User: The target is the N-terminal SAM-like domain of a Thiothrix phage integrase.

Target sequence: MNIKSLLERSVPGAKSTLNAHLKRATQLAQAIHAHYPCKTPYQWQAKHLRWYLETQTSSLANATRYDYWRTCRAVADALGKWPDWEPHLRGDWNHHPTRGLGGRPPKLTNRQKKH

Starting nanobody, numbered sequentially: QVQLVESGGGLVQAGGSLRLSCAASGRGFDPFAYGWFRQAQGKEREFVATILYVLELTYYTNSVKGRFTISRDDATNTVYLQMNSLKPEDTAIYYCAAPYYINYDDIERESAYDYWGQGTQVTVSS

Folding the sequences together gives this model.
């Protein structure tokens, strides 16, 4: 089953956002492919997605990091793994940007992520 | 050293079929994607098909959809282009290509591909 069909199962009502998830999923899959011996997304574990979020998105804006976390969720949902993987994918990236509050949202730092 | 070597070209009548092969070799060469491009005499090289095999995604130019199928054999690291219902307009030199790195938006762009074979001639007679 290809990644597009997988994402369609986890993003059922948001056709306009499917392409954005495909773009991000392609970037994370290519990075995992280059760094780990995984040949398909079915061989992924939570640690592969966590590695991507921690190391490959660390220089990106908070909103962009959140978008990558949403793509990781969509992939994990499509693989049937989200309940098991979700606790391992928490970090600086998985907080929805605050709006309408009159201030900048607080940022979690990497030192606040404990094993 | 990276090499892509195409084979399986030849002369075929319209309506016929050919299967092109692209053997990929090179120590540590494991690209994320493979593409087929073609160049007819007097024209620019154009996109035909791409496979993002890790993601099991395939893409085709509109004129070949439903007639051509791109595939990859992981065991032999060989990429195929099965060409059915061939038309004289499919006459071209067919090139196998692979990127060092590929962005999703660039999969149909010739400039996204870094490694190229020498090509194999396909001639479709009317």
């Amino acid at each position: 089953m290809n990644i597009k069909s997988l994402l369609e199962r986890s993003v059922p009502g948001a056709k306009s956002t499917l392409n954005a998830h495909l773009k991000r999923a392609t970037q994370l899959a290519q990075a995992i492919h280059a760094h780990y011996p995984c040949k398909t997304p079915y061989q992924w574990q939570a640690k592969h997605l966590r590695w991507y979020l921690e190391t490959q998105t660390s220089s990106l804006a908070n909103a962009t990091r959140y978008d990558y976390w949403r793509t990781c969720r969509a992939v994990a949902d499509a693989l049937g793994k989200w309940p098991d993987w979700e606790p391992h994918l928490r970090g600086d990236w998985n907080h929805h940007p605050t709006r309408g509050l009159g201030g900048r949202p607080p940022k979690l730092t990497n030192r606040q992520k404990k094993h | 050293q990276v090499q892509l070597v195409e084979s399986g070209g030849g002369l075929v009548q319209a309506g016929g079929s050919l299967r092109l092969s692209c053997a990929a070799s090179g120590r540590g060469f494991d690209p994320f994607a493979y593409g087929w491009f073609r160049q007819a005499q007097g024209k620019e090289r154009e996109f035909v098909a791409t496979i993002l095999y890790v993601l099991e995604l395939t893409y085709y130019t509109n004129s070949v959809k439903g007639r051509f199928t791109i595939s990859r054999d992981d065991a032999t690291n060989t990429v195929y282009l099965q060409m059915n219902s061939l038309k004289p307009e499919d006459t071209a030199i067919y090139y196998c290509a692979a990127p060092y790195y590929i962005n999703y938006d660039d999969i149909e762009r010739e400039s996204a591909y870094d490694y190229w074979g020498q090509g194999t001639q396909v001639t479709v007679s009317s």

Advisor: All structures and binding outcomes here are computed predictions, not measurements.

User: What happens with the nanobody carrying arginine in place of Phe32, tyrosine in place of Val54, glutamine in place of Leu57 and glutamate in place of Asp105?

Advisor: Predicted affinity is far lower, with no reliable pose. Originally, Phe32 and Val54 rest against target His33, Leu57 against target Asn2 and Ile3, and Asp105 forms a salt bridge with target Lys23. Any of these changes could matter, and the starting nanobody remains the working design.

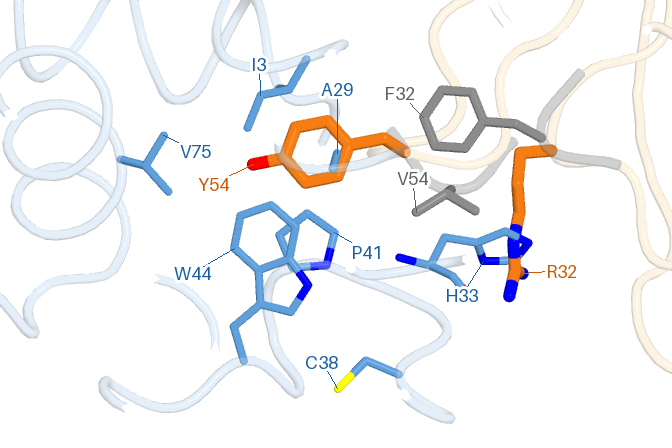
Arg32 and Tyr54 overlaid on the earlier pose near target Ala29 and His33, with old side chains gray, new ones orange and target residues blue. Dashes in these pictures mark polar contacts in a single prediction; the description keeps to bonds found in a majority of the models.

User: And asparagine in place of Tyr53, aspartate in place of Leu57 and glutamate in place of Asp105?

Advisor: This variant ranks far lower and cannot be placed confidently. Tyr53 only grazes target His33, while Leu57 packs against target Ile3, a hydrophobic neighbor that may suit aspartate poorly.

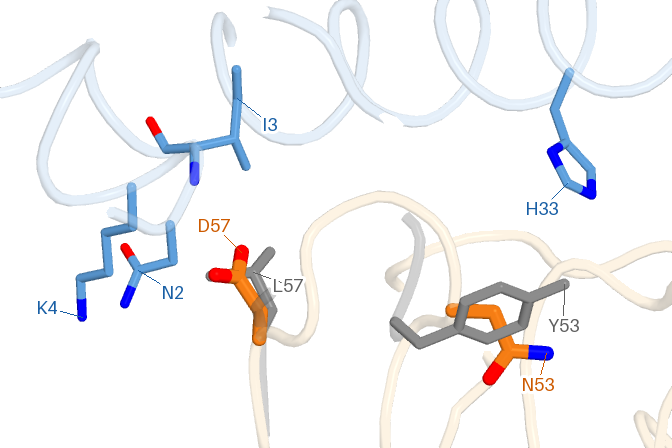
Asp57 and Asn53 overlaid on the earlier pose near target Ile3 and His33.

User: What about proline in place of Tyr100, glutamate in place of Asp106 and glycine in place of Ala112?

Advisor: The modelled interaction gets stronger, making this the working design. None of these CDR3 positions had a steady contact, and Pro100 merely brushes target Gln30, so the effect may come through loop shape. Elsewhere, binder Leu52 gains target Thr26 and Leu57 gains target Leu22, while CDR2 releases target Asn2.

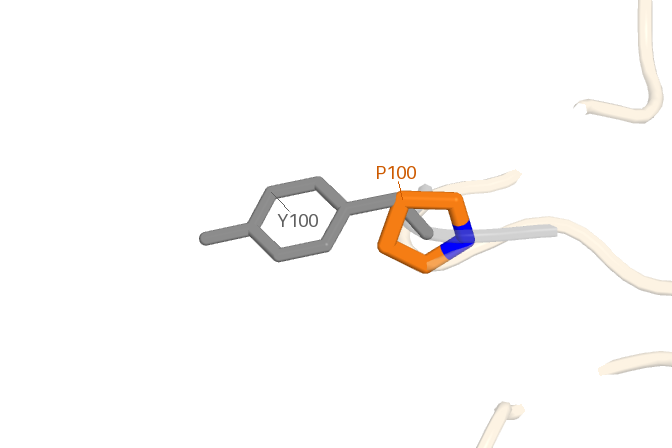
Proline in place of Tyr100, with no target residue close enough to draw.

User: Now asparagine in place of Phe29, histidine in place of Phe32, valine in place of Pro99 and phenylalanine in place of Tyr101?

Advisor: The set is predicted to be beneficial and joins the working design. His32 keeps a ring against target Gln30 and His33 and adds a hydrogen bond to the latter, while binder Asp30 loses its bonds there. Phe101 gives up tyrosine's hydrogen bond to target Gln27 but packs against target Gln30 and Ala34. Binder Tyr53 and Val54 also gain packing against target His33 and Ala29, respectively. Positions 29 and 99 make no steady contact, and no single substitution can take the credit.

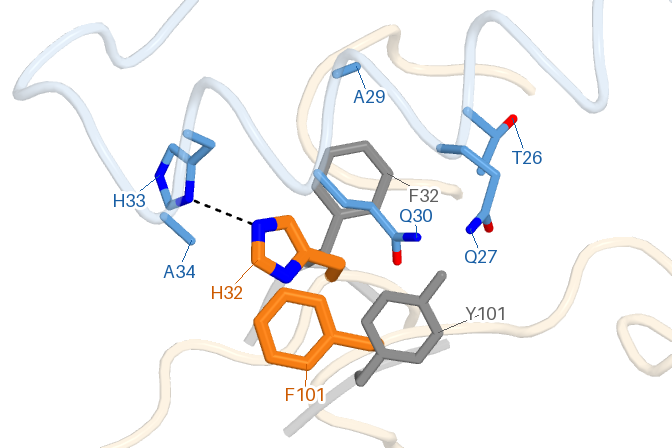
His32 and Phe101 near target Gln30, His33 and Ala34.

User: How about serine in place of His32, leucine in place of Tyr53 and tryptophan in place of Asp105?

Advisor: The variant ranks far below the working design. Ser32 hydrogen-bonds to target Gln30, but both it and Leu53 lose target His33. Trp105 packs against target Lys23 but lacks the charge for a salt bridge. These losses plausibly add up.

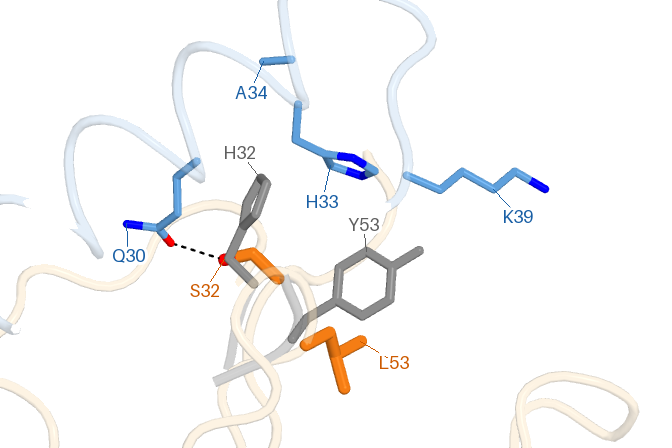
Ser32 and Leu53 near target Gln30 and His33.

User: And valine in place of Leu52, glutamate in place of Tyr53 and aspartate in place of Glu56?

Advisor: Predicted affinity is much lower, and the pose is uncertain. Valine may fall short of target Thr26, which Leu52 reaches, and glutamate has no ring to lay against target His33. Glu56 hardly touches target Lys4.

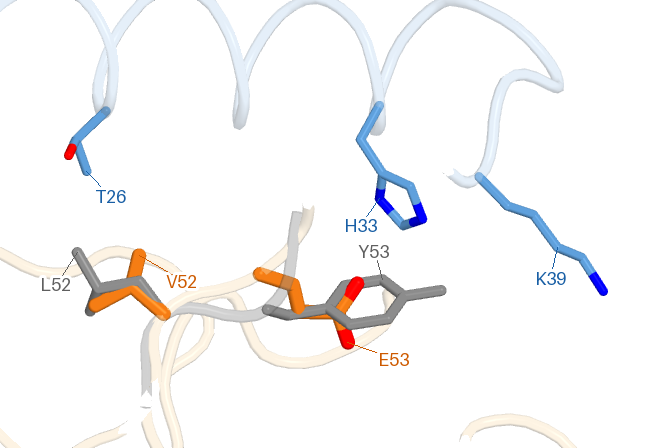
Glu53 and Val52 overlaid on the earlier pose near target Thr26 and His33.

User: What about isoleucine in place of Leu55, valine in place of Phe101 and aspartate in place of Tyr104?

Advisor: The combination is predicted to be strongly deleterious, leaving no dependable pose. Isoleucine branches differently from Leu55, which fits against target Ile3, Ala25 and Ala29. Two packing rings also disappear, including Tyr104, which covers target Leu22, Lys23 and Thr26.

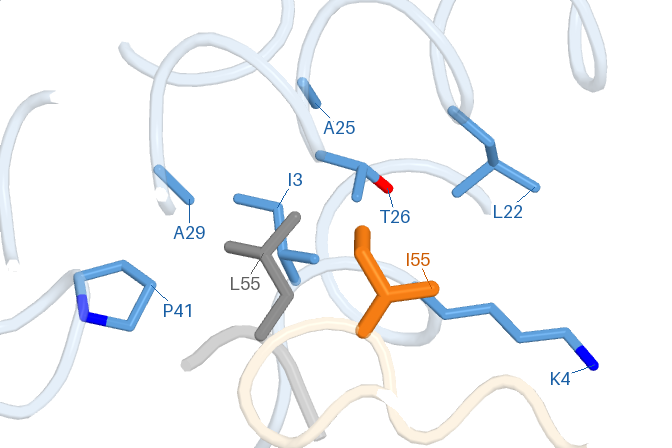
Isoleucine in place of Leu55, near target Ile3, Ala25 and Ala29.

User: Suppose we have alanine in place of Val54, aspartate in place of Glu56 and phenylalanine in place of Tyr104?

Advisor: The modelled interaction gets much weaker. Phe104 keeps tyrosine's packing partners, and position 56 stays peripheral. Val54, however, packs against target Ala29, His33 and Pro41, whereas alanine only skims His33. Binder His32 also loses its hydrogen bond to that histidine, and Tyr53 its packing. The smaller residue at 54 is a likely contributor.

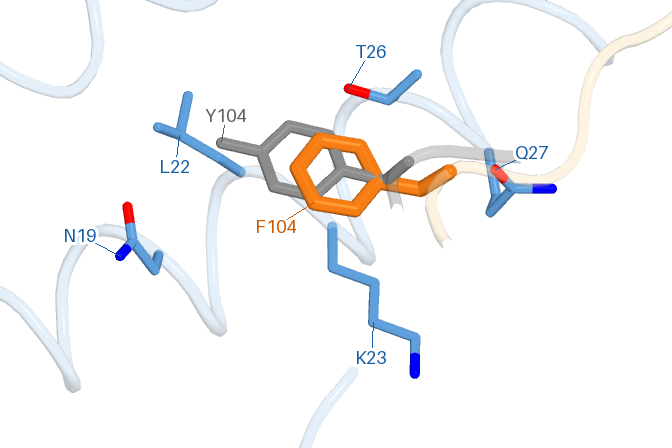
Phenylalanine in place of Tyr104, near target Leu22, Lys23 and Thr26.

User: And alanine in place of Leu55, glutamate in place of Tyr59 and asparagine in place of Tyr104?

Advisor: It ranks far lower, without a trustworthy pose. Tyr59 only brushes target Leu22, but shrinking Leu55 and Tyr104 probably strips nonpolar packing from two parts of the same target helix.

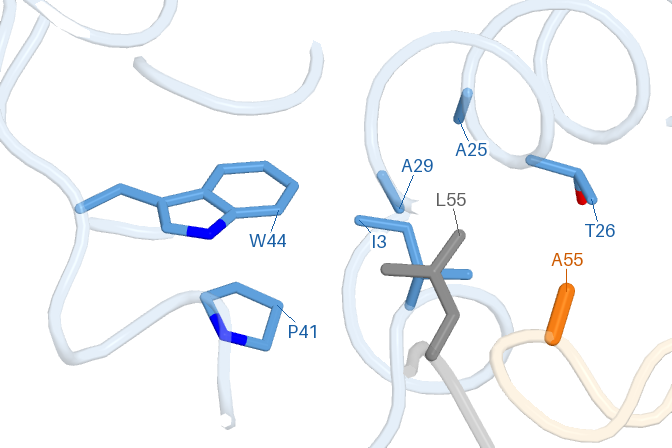
Alanine in place of Leu55, near target Ile3, Ala25 and Ala29.

User: What about threonine in place of His32, tryptophan in place of Leu55, glutamine in place of Glu56 and leucine in place of Phe101?

Advisor: Predicted affinity is far lower, and no clear pose emerges. Tryptophan may be too bulky for the space beside target Ile3, though the two rings that pack against target Gln30 are also gone.

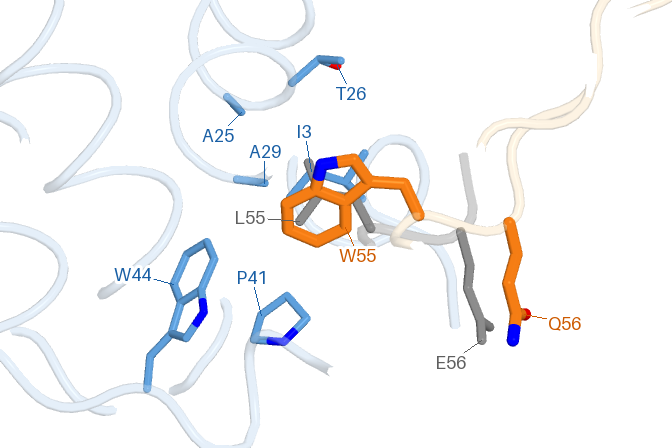
Trp55 and Gln56 near target Ile3, Ala25 and Ala29.

User: What does asparagine in place of Val54 do alone?

Advisor: This substitution is predicted to be strongly deleterious. Asparagine loses valine's packing and only grazes target His33 and Lys39. The pose shifts, breaking the His32 hydrogen bond and the Leu52 and Tyr53 packing, and new contacts with target Asn2 and Gln27 do not compensate. A polar amide apparently fits this largely nonpolar spot poorly.

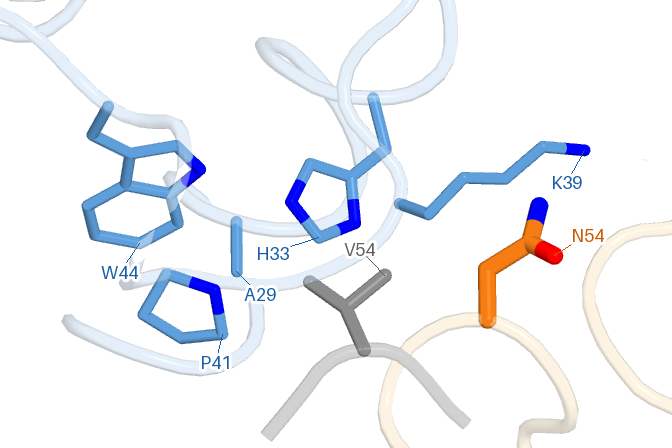
Asparagine in place of Val54, near target Ala29, His33, Lys39 and Pro41.

User: And alanine in place of Asn29, phenylalanine in place of His32, methionine in place of Tyr34 and glutamate in place of Ile107?

Advisor: This variant ranks much lower and has no convincing pose. Of these, only His32 steadily contacts the target. Phenylalanine cannot make its hydrogen bond, yet the starting design binds in the model with Phe32, so contacts alone do not explain the result.

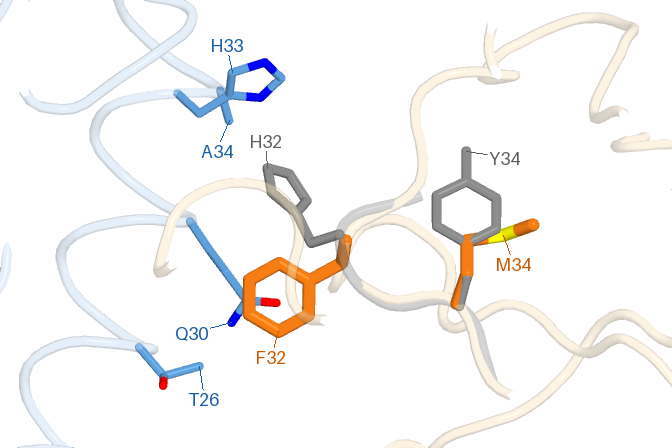
Phe32 and Met34 overlaid on the earlier pose near target Gln30 and His33.

User: How about proline in place of Val54, phenylalanine in place of Leu55 and isoleucine in place of Glu56?

Advisor: The modelled interaction gets far weaker, with the pose unresolved. Proline may distort CDR2, and phenylalanine may crowd target Ala25 and Ala29, suggesting that shape matters as well as hydrophobicity.

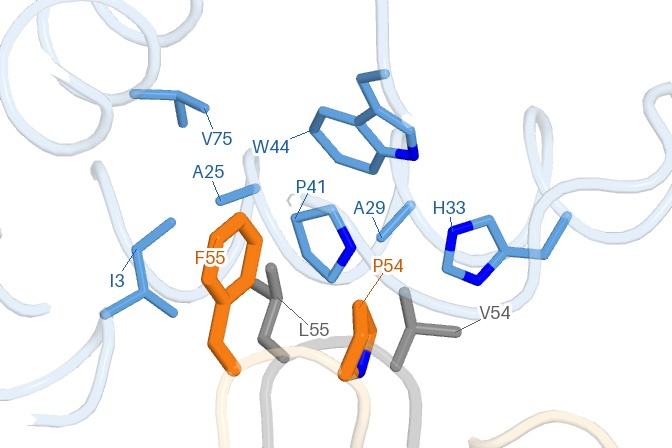
Phe55 and Pro54 near target Ile3, Ala29 and Pro41.

User: And arginine in place of Asp30, threonine in place of Val54 and alanine in place of Glu56?

Advisor: Predicted affinity is much lower, with no reliable placement. Asp30 and Glu56 make only glancing contacts, though both substitutions remove negative charge. Threonine keeps valine's shape but may bring an unwelcome hydroxyl toward target Ala29 and Pro41.

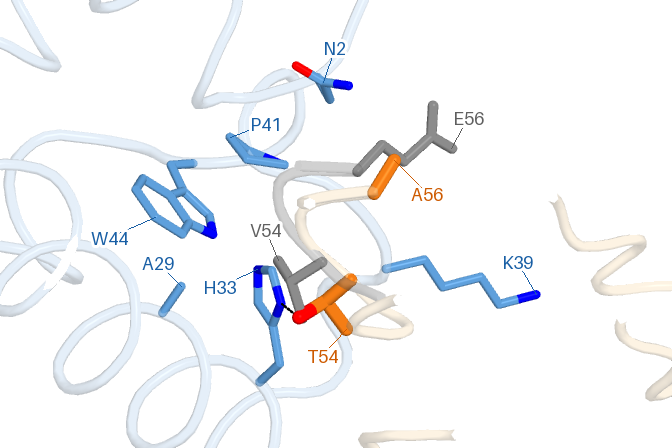
Thr54 and Ala56 near target Ala29, His33 and Pro41.

User: What about leucine in place of Pro31?

Advisor: It ranks higher and is carried forward. Neither residue steadily touches the target, so contacts do not explain the gain. Removing proline may let CDR1 settle differently.

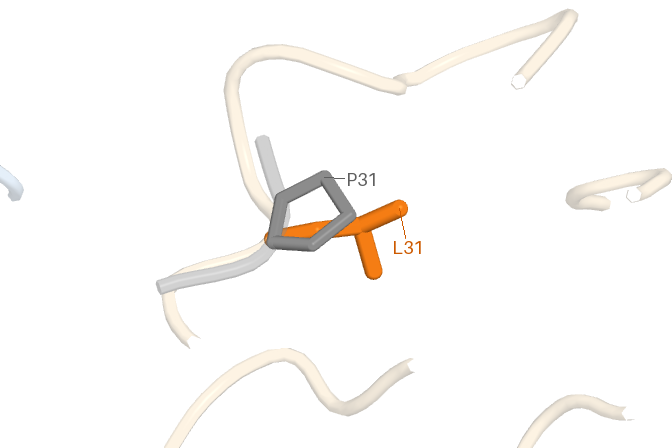
Leucine in place of Pro31, with no target residue close enough to draw.

User: Which design is best overall?

Advisor: The one with Asn29, Leu31, His32, Val99, Pro100, Phe101, Glu106 and Gly112. It ranks far above the start, with a confidently predicted interface.

Its sequence: QVQLVESGGGLVQAGGSLRLSCAASGRGNDLHAYGWFRQAQGKEREFVATILYVLELTYYTNSVKGRFTISRDDATNTVYLQMNSLKPEDTAIYYCAAVPFINYDEIERESGYDYWGQGTQVTVSS

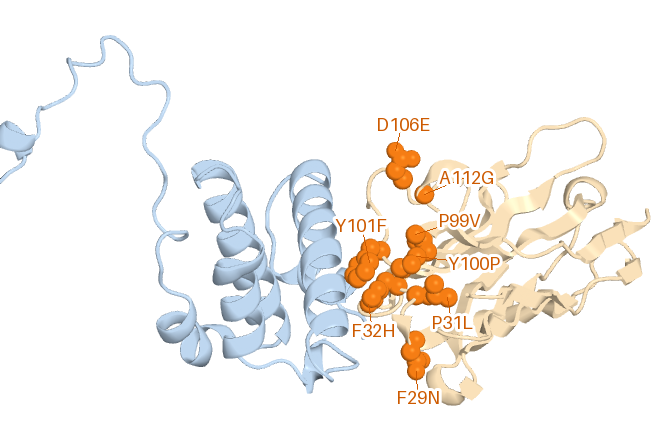
The final complex, with the target pale blue, the binder pale orange and changed side chains as orange spheres.

User: What does this target want from a binder?

Advisor: The predictions favor close packing along the target helix from Leu22 to Ala34. In CDR2, that means compact, nonpolar Val54 and Leu55 against target Ala29 and Pro41, flanked by leucines at 52 and 57. They also favor rings: His32 and Tyr53 at target His33, Phe101 at target Gln30 and Ala34, and Tyr104 across target Leu22, Lys23 and Thr26. Polar contacts complete the site, with His32 hydrogen-bonding to target His33, the Ile102 backbone to target Gln30, and Asp105 and framework Asp74 pairing with target Lys23 and Lys39, respectively.

The clearest thing to avoid is a polar residue such as asparagine at 54. Reshaping Leu55, removing the rings or losing the charge at 105 also looks unfavorable, though that evidence comes only from combined substitutions.